Interviewer: The target is a PDZ domain-containing protein from Clupeocephala.

Target sequence: MSPPLAMWEREAVVVELEKGESGLGFSILDYQVSHTDASKTVLVIRSLVPGGVADKDGRLLPGDRLMFVNETDLEGSSLDYAVHVLKSTGYGPVRIGVAKPLPVSRLLIVCVHSFAKFRL

Starting minibinder: QIFFSKDEYVFFVYLNEWVVLEGKKFMELAKLYNEGKITEKEFIELLIKEQVKDPDEVLKKYFPNEREV

Predicted structure:
């Protein structure tokens, strides 16, 4: 059972960005979904660089969960590894798979259970 | 729209901006919504209204390792 992952849609949305000299134009953070297992982290888009490639494309948004880039699976990966992979891509098209956040009505049940786990 | 919880705060994104509020306030509002006393729209509006004074400050404290790519 993976309640924290229920905060996003299960299916990936694939976005293709044209990477240039200024990079992909977004930042990521890691969020540890389990207090007891640091390997259970997710990577999340924190912000878009204003006017950058991701911002101009418009499909990647803050809160999206990063799942893969090109042929490389990033689920469960460290932030450092994911950054290395993303920065190692060449200029040109880069395929990015993200999971979109669930609507608020689905998230209420998940958030209530997560708070219950943390309050003890 | 996602809700992270870390320490005593809840973090989520609305209209491409991060919203941060204390977990106690979130739980109070979530209870009202679950009981049908406020609508989903009212719930979101109240979450935004009740957020901390400086959401970016709290975000930087709890997610200091943000990396730009």
């Amino acid at each position: 059972m993976s309640p924290p992952l229920a905060m996003w849609e299960r299916e990936a949305v694939v976005v293709e960005l044209e990477k240039g000299e200024s990079g992909l134009g977004f930042s990521i953070l890691d969020y540890q979904v389990s207090h007891t297992d640091a390997s259970k982290t997710v990577l999340v888009i924190r912000s878009l660089v204003p006017g950058g490639v991701a911002d101009k494309d418009g499909r990647l948004l803050p809160g999206d969960r990063l799942m893969f880039v090109n042929e490389t699976d990033l689920e469960g990966s460290s932030l450092d590894y994911a950054v290395h992979v993303l920065k190692s891509t060449g200029y040109g098209p880069v395929r990015i798979g993200v999971a979109k956040p669930l609507p608020v009505s689905r998230l209420l049940i998940v958030c209530v259970h997560s708070f219950a786990k943390f309050r003890l | 729209q996602i809700f992270f919880s870390k320490d005593e705060y809840v973090f989520f994104v609305y209209l491409n901006e991060w919203v941060v509020l204390e977990g106690k306030k979130f739980m109070e509002l979530a209870k009202l919504y679950n009981e049908g006393k406020i609508t989903e729209k009212e719930f979101i509006e109240l979450l935004i209204k009740e957020q901390v004074k400086d959401p970016d400050e709290v975000l930087k404290k709890y997610f200091p390792n943000e990396r730009e790519v």

Designer: Every structure and binding outcome here is computed, not measured.

Interviewer: The first trial is E8G/L59F. How does it affect affinity?

Designer: Predicted affinity increases, making this the current lead. In the binder's third helix, L59 rests against target R46, and the larger phenylalanine also reaches target L29. Position 8, in the second strand, has no steady contact either way. The added hydrophobic packing may help, but the replacements come together and other contacts shift, so neither gets sole credit.

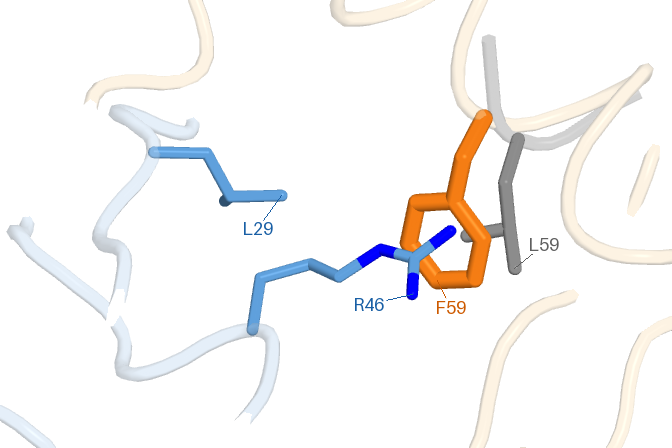
L59F beside target L29 and R46, with the old side chain gray, the new one orange and target residues blue. These views use one predicted model apiece and draw its polar contacts as dashes; only those that persist from model to model count as bonds in the text.

Interviewer: Is E66D/R67Q expected to keep, gain or lose binding?

Designer: Likely to keep it, so the lead stays. In the binder's tail, the shorter D66 gives up a hydrogen bond to target S27 and a salt bridge with R46, touching L29 instead. Q67 keeps the backbone bond to target I28 and trades a salt bridge with D80 for a hydrogen bond. It also removes a positive charge near target K87, which may offset the losses.

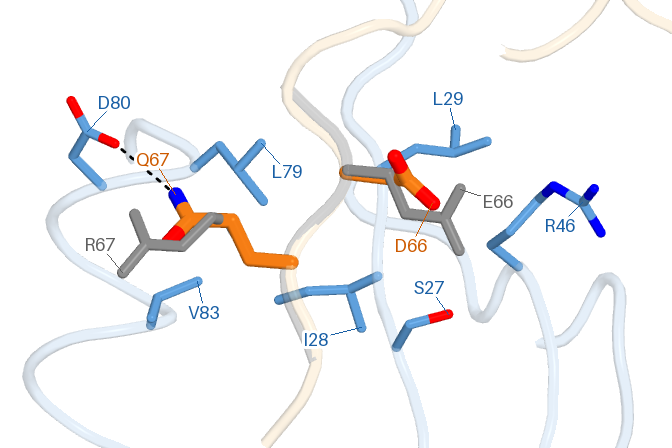
E66D/R67Q with target S27, I28, R46 and D80.

Interviewer: Should I2L count as a gain-of-binding variant?

Designer: No, predicted binding is neutral. In the binder's first strand, isoleucine grazes target M7, while leucine grazes Y31 and V44. Neither packs firmly in these models.

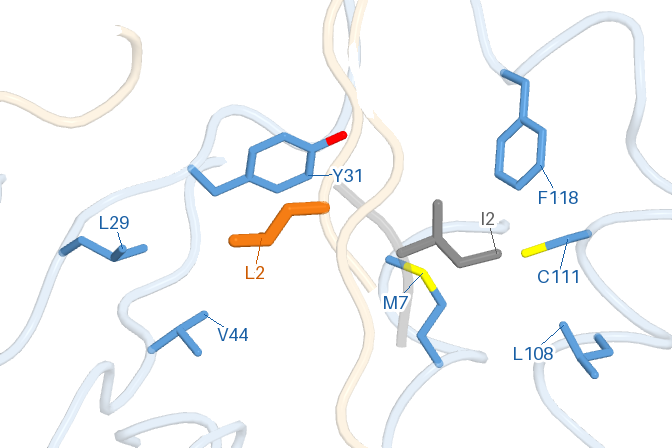
I2L with target M7, Y31 and V44.

Interviewer: Is E68D favorable or unfavorable?

Designer: Neither, as modelled. This tail glutamate lies against target V49, whereas aspartate keeps the charge and only brushes F26, S27 and K87. The V49 contact seems dispensable.

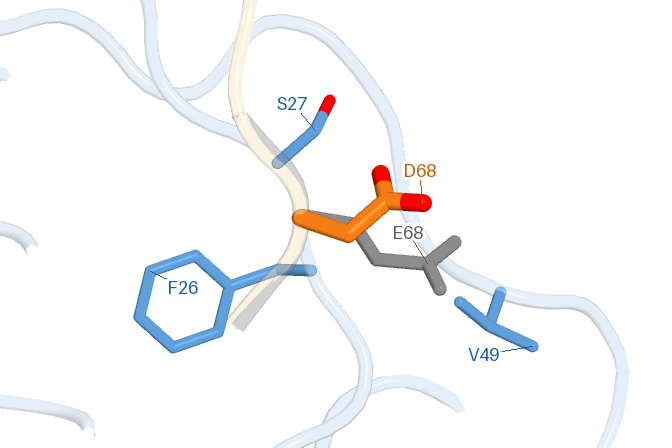
E68D with target F26, S27 and V49.

Interviewer: What does W18I do to affinity?

Designer: Predicted affinity falls sharply. From the binder's third strand, W18 covers target V44, R46, P62 and G63 and hydrogen-bonds to the R46 backbone. Isoleucine loses that bond and the V44 contact, presumably because it lacks the broad ring and its NH donor.

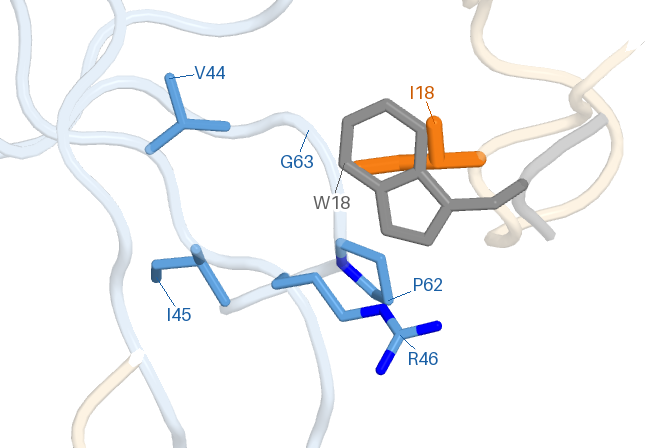
W18I with target V44, R46, P62 and G63.

Interviewer: Would F59Q keep, gain or lose binding?

Designer: Likely to lose a great deal. Glutamine adds a hydrogen bond to target R46 but no longer packs against L29. Both leucine and phenylalanine appear in better-faring designs, suggesting that nonpolar bulk matters more here than a polar bond.

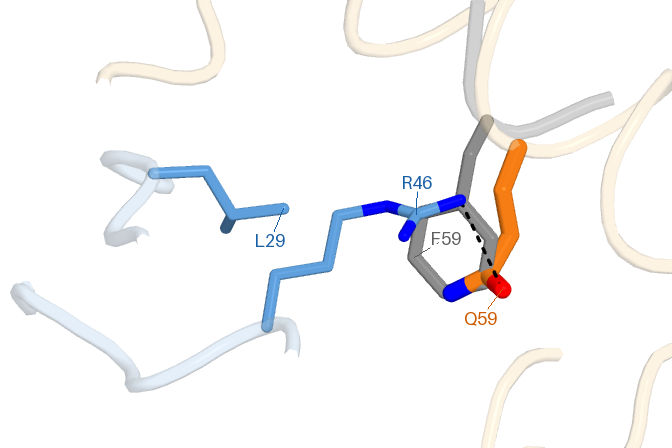
F59Q with target L29 and R46.

Interviewer: Is F3Y/W18Y a gain-of-binding variant?

Designer: No, the predicted loss is large. In the first strand, F3 only skims target Y31, while Y3 makes a backbone hydrogen bond there and touches Q32. Y18 bonds to the backbones of target I45 and G63, but loses V44 and the bond to R46. Those losses echo W18I, so I suspect position 18, though this pair cannot isolate it.

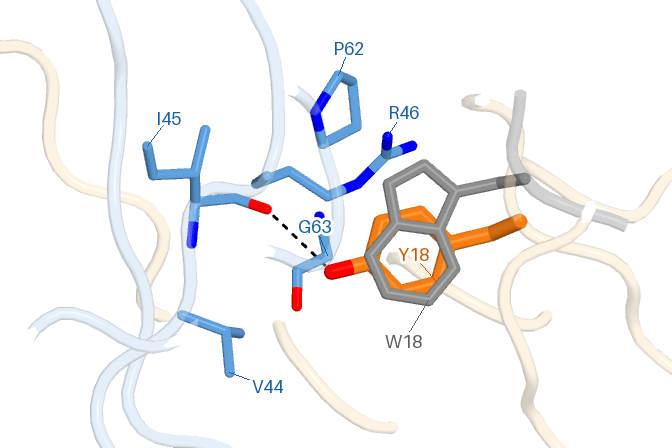
W18Y with target V44, I45, R46 and G63.

Interviewer: Is F3Y/L47K favorable or unfavorable?

Designer: Unfavorable, by prediction. Position 3 just skims target Y31 with either ring. L47, in the binder's second helix, packs against target L108, whereas lysine finds no steady partner. Losing that hydrophobic contact could contribute, but F3Y may share the cost.

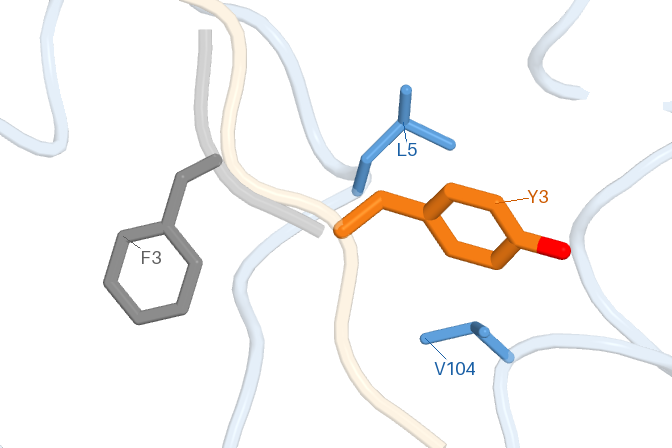
F3Y with target L5 and V104, the old binder overlaid on the new pose.

Interviewer: How does E66G affect affinity?

Designer: Predicted affinity decreases. Glycine loses the bonds to target S27 and R46, and binder W18 slips off R46 and P62. Yet D66 lacked those bonds too, without an overall penalty alongside Q67. The cost may therefore come from a more flexible tail or from having no side chain to pack.

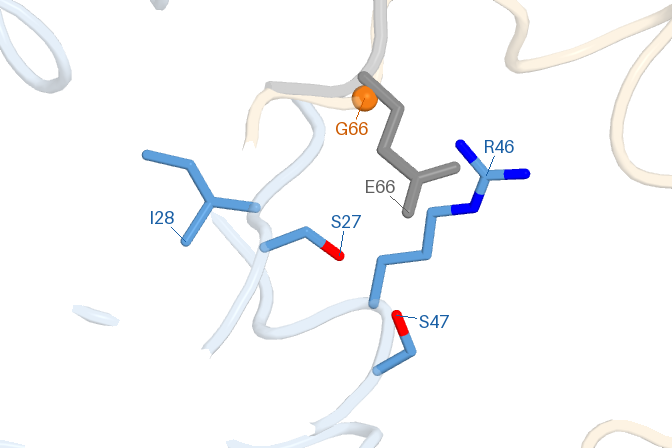
E66G with target S27, I28 and R46.

Interviewer: What is expected of I2M/K31R: kept, gained or lost binding?

Designer: Likely kept. Methionine reaches target P101, where isoleucine only grazed M7. In the binder's first helix, K31 has no steady contact and arginine merely brushes target F115. These conservative replacements seem to alter little.

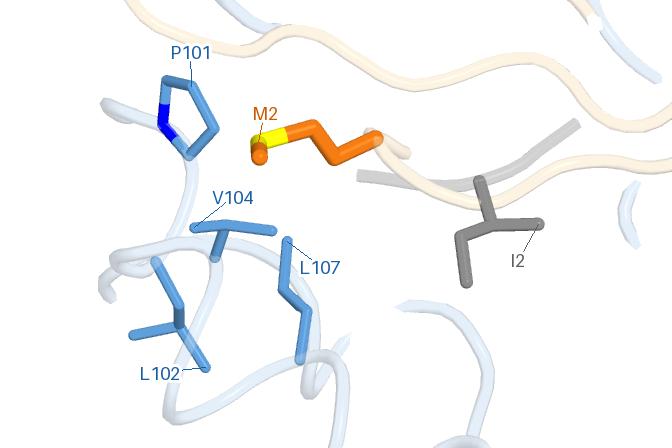
I2M with target P101 and V104, the old binder overlaid on the new pose.

Interviewer: Does G23S/L47E qualify as a gain?

Designer: No, it is computed to be neutral. Serine in the first helix loses glycine's faint contact with target L120. E47 leaves target L108 for a salt bridge with R106, and the pose shifts. That bridge may compensate for lost packing, so position 47 need not be hydrophobic.

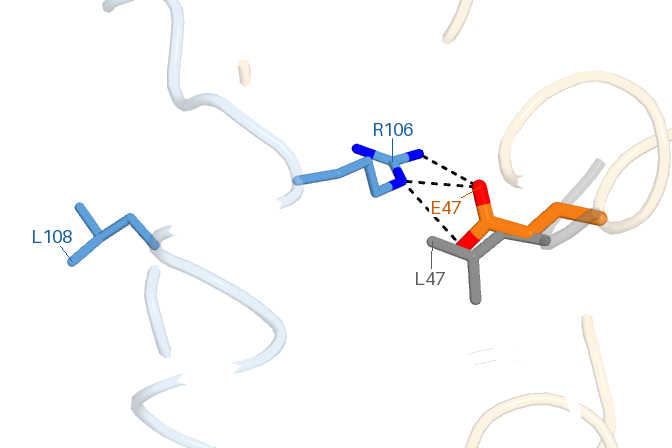
L47E with target R106 and L108.

Interviewer: Is M27Y favorable or unfavorable?

Designer: Neither, it looks neutral in the prediction. M27, in the first helix, packs against target F115 and L120, while tyrosine makes no steady contact. The contacts don't explain why that costs nothing.

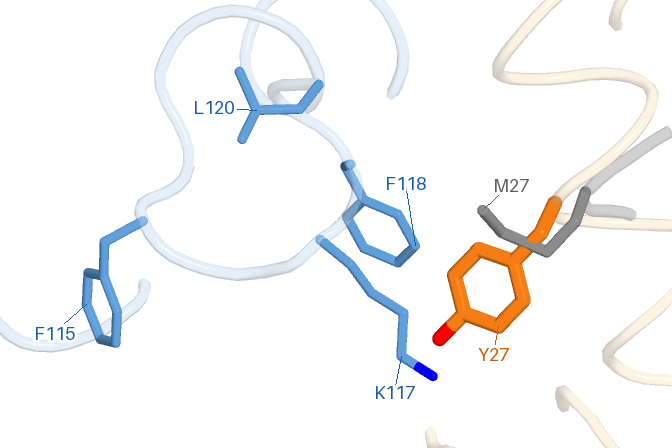
M27Y with target F115 and L120.

Interviewer: What effect does Q1P have on affinity?

Designer: Predicted affinity rises greatly, and this becomes the current lead. At the binder's N-terminus, glutamine packs against target W8 and G63 and hydrogen-bonds to the G63 backbone. Proline drops that bond, keeps the packing and adds P101. Binder F3 also gains target W8, and F4 gains C111 and F115. The rigid, nonpolar ring probably helps seat the whole first strand.

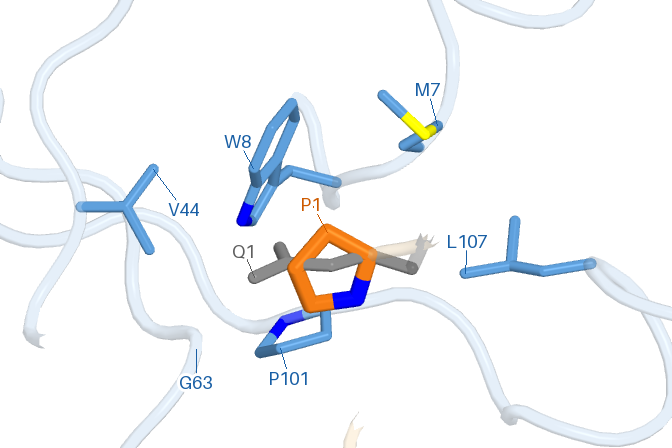
Q1P with target W8, G63 and P101.

Interviewer: Should Y33G keep, gain or lose binding?

Designer: Likely to lose it. From the binder's first helix, Y33 covers I109 and V112 on a target helix, and glycine contacts neither. Uncovering that hydrophobic patch is a plausible cause, and glycine may also loosen the binder's helix.

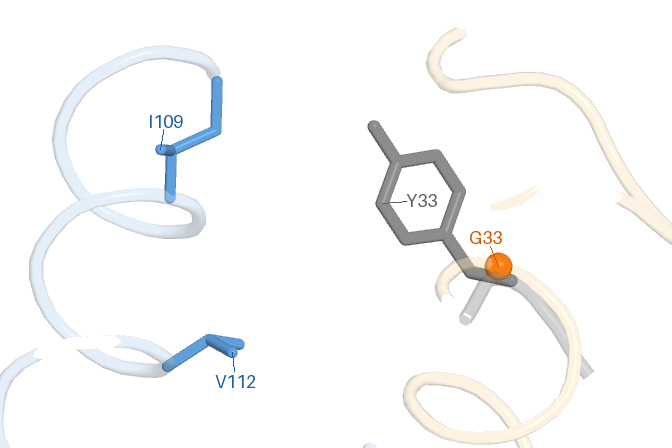
Y33G with target I109 and V112.

Interviewer: Is R67G/V69N a gain-of-binding variant?

Designer: No, it is predicted to lose binding. G67 keeps its backbone bond to target I28 but loses the D80 salt bridge and packing on L79 and V83. The C-terminal V69 sits among target F26, V83, L86 and K87. Asparagine retains only L86 of that packing, though it keeps the backbone bonds to L24 and F26 and adds one to G25. Backbone pairing alone seems insufficient in this hydrophobic groove, but I cannot divide the cost between the replacements.

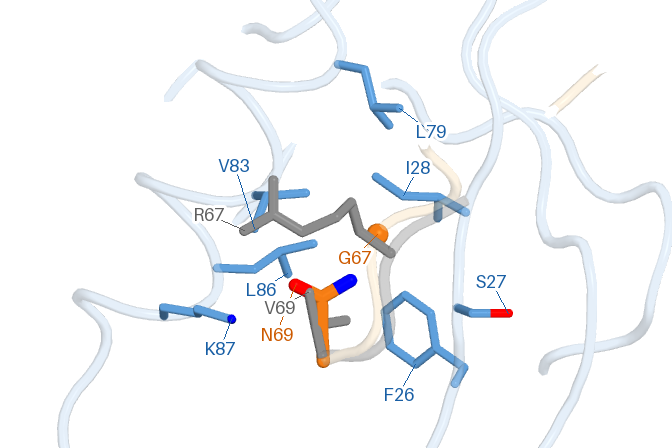
R67G/V69N with target F26, I28, V83 and L86.

Interviewer: Is F3E/F43P favorable or unfavorable?

Designer: Strongly unfavorable, as modelled. Binder F3 packs against target W8, Y31 and V44, whereas glutamate moves away to hydrogen-bond with V33, S34 and H35. In the second helix, F43 touches target V112, and proline touches L108 instead. The pose shifts and binder P1 loses all three partners. A charge unsuited to the hydrophobic patch, a helix distorted by proline, or both could be responsible.

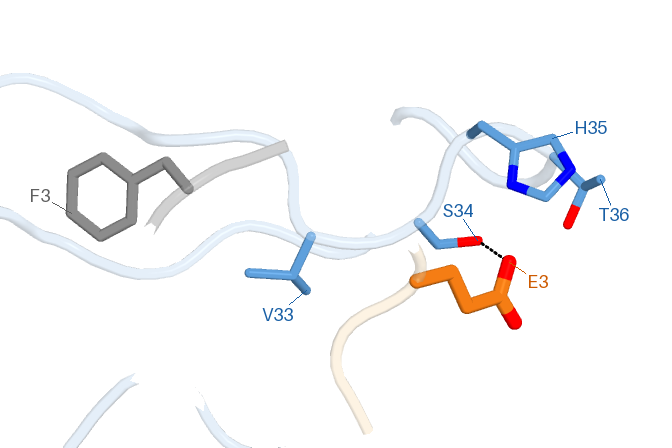
F3E with target V33, S34 and H35, the old binder overlaid on the new pose.

Interviewer: Which design is best overall?

Designer: The one carrying Q1P/E8G/L59F. It is predicted to bind far better than the start, with a confidently modelled interface.

Final sequence: PIFFSKDGYVFFVYLNEWVVLEGKKFMELAKLYNEGKITEKEFIELLIKEQVKDPDEVFKKYFPNEREV

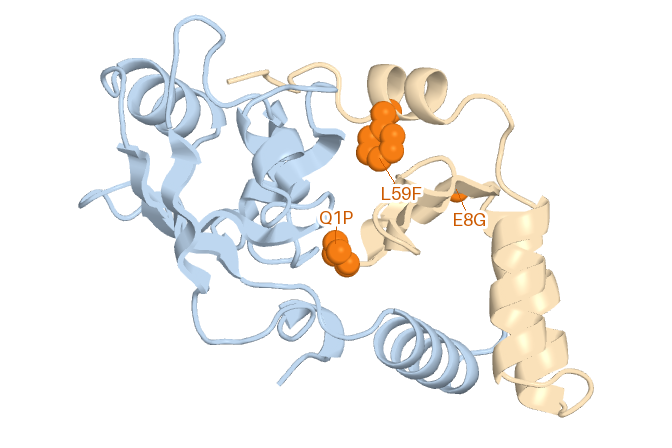
The final complex, with the target pale blue, the binder pale orange and side chains that differ from the start as orange spheres.

Interviewer: What does this target want from a binder?

Designer: The predictions favor proline at binder position 1, against target W8, G63 and P101, with aromatic F3 and F4 following it. They favor tryptophan at 18, covering target V44 and bonding to the R46 backbone, and a bulky hydrophobic residue at 59, over L29 and R46. Y33 suits the target's I109 and V112. In the tail, they favor backbone pairing with the target strand, side chains at 66 and 67, and a hydrophobic terminal residue such as V69.

Positions 2, 27 and 68 tolerate the replacements tried. The predictions argue against shrinking W18, making 59 polar or putting glycine at 33 or 66. From paired replacements, they also caution against stripping the tail's packing, placing lysine at 47, charging position 3 or putting proline in the second helix.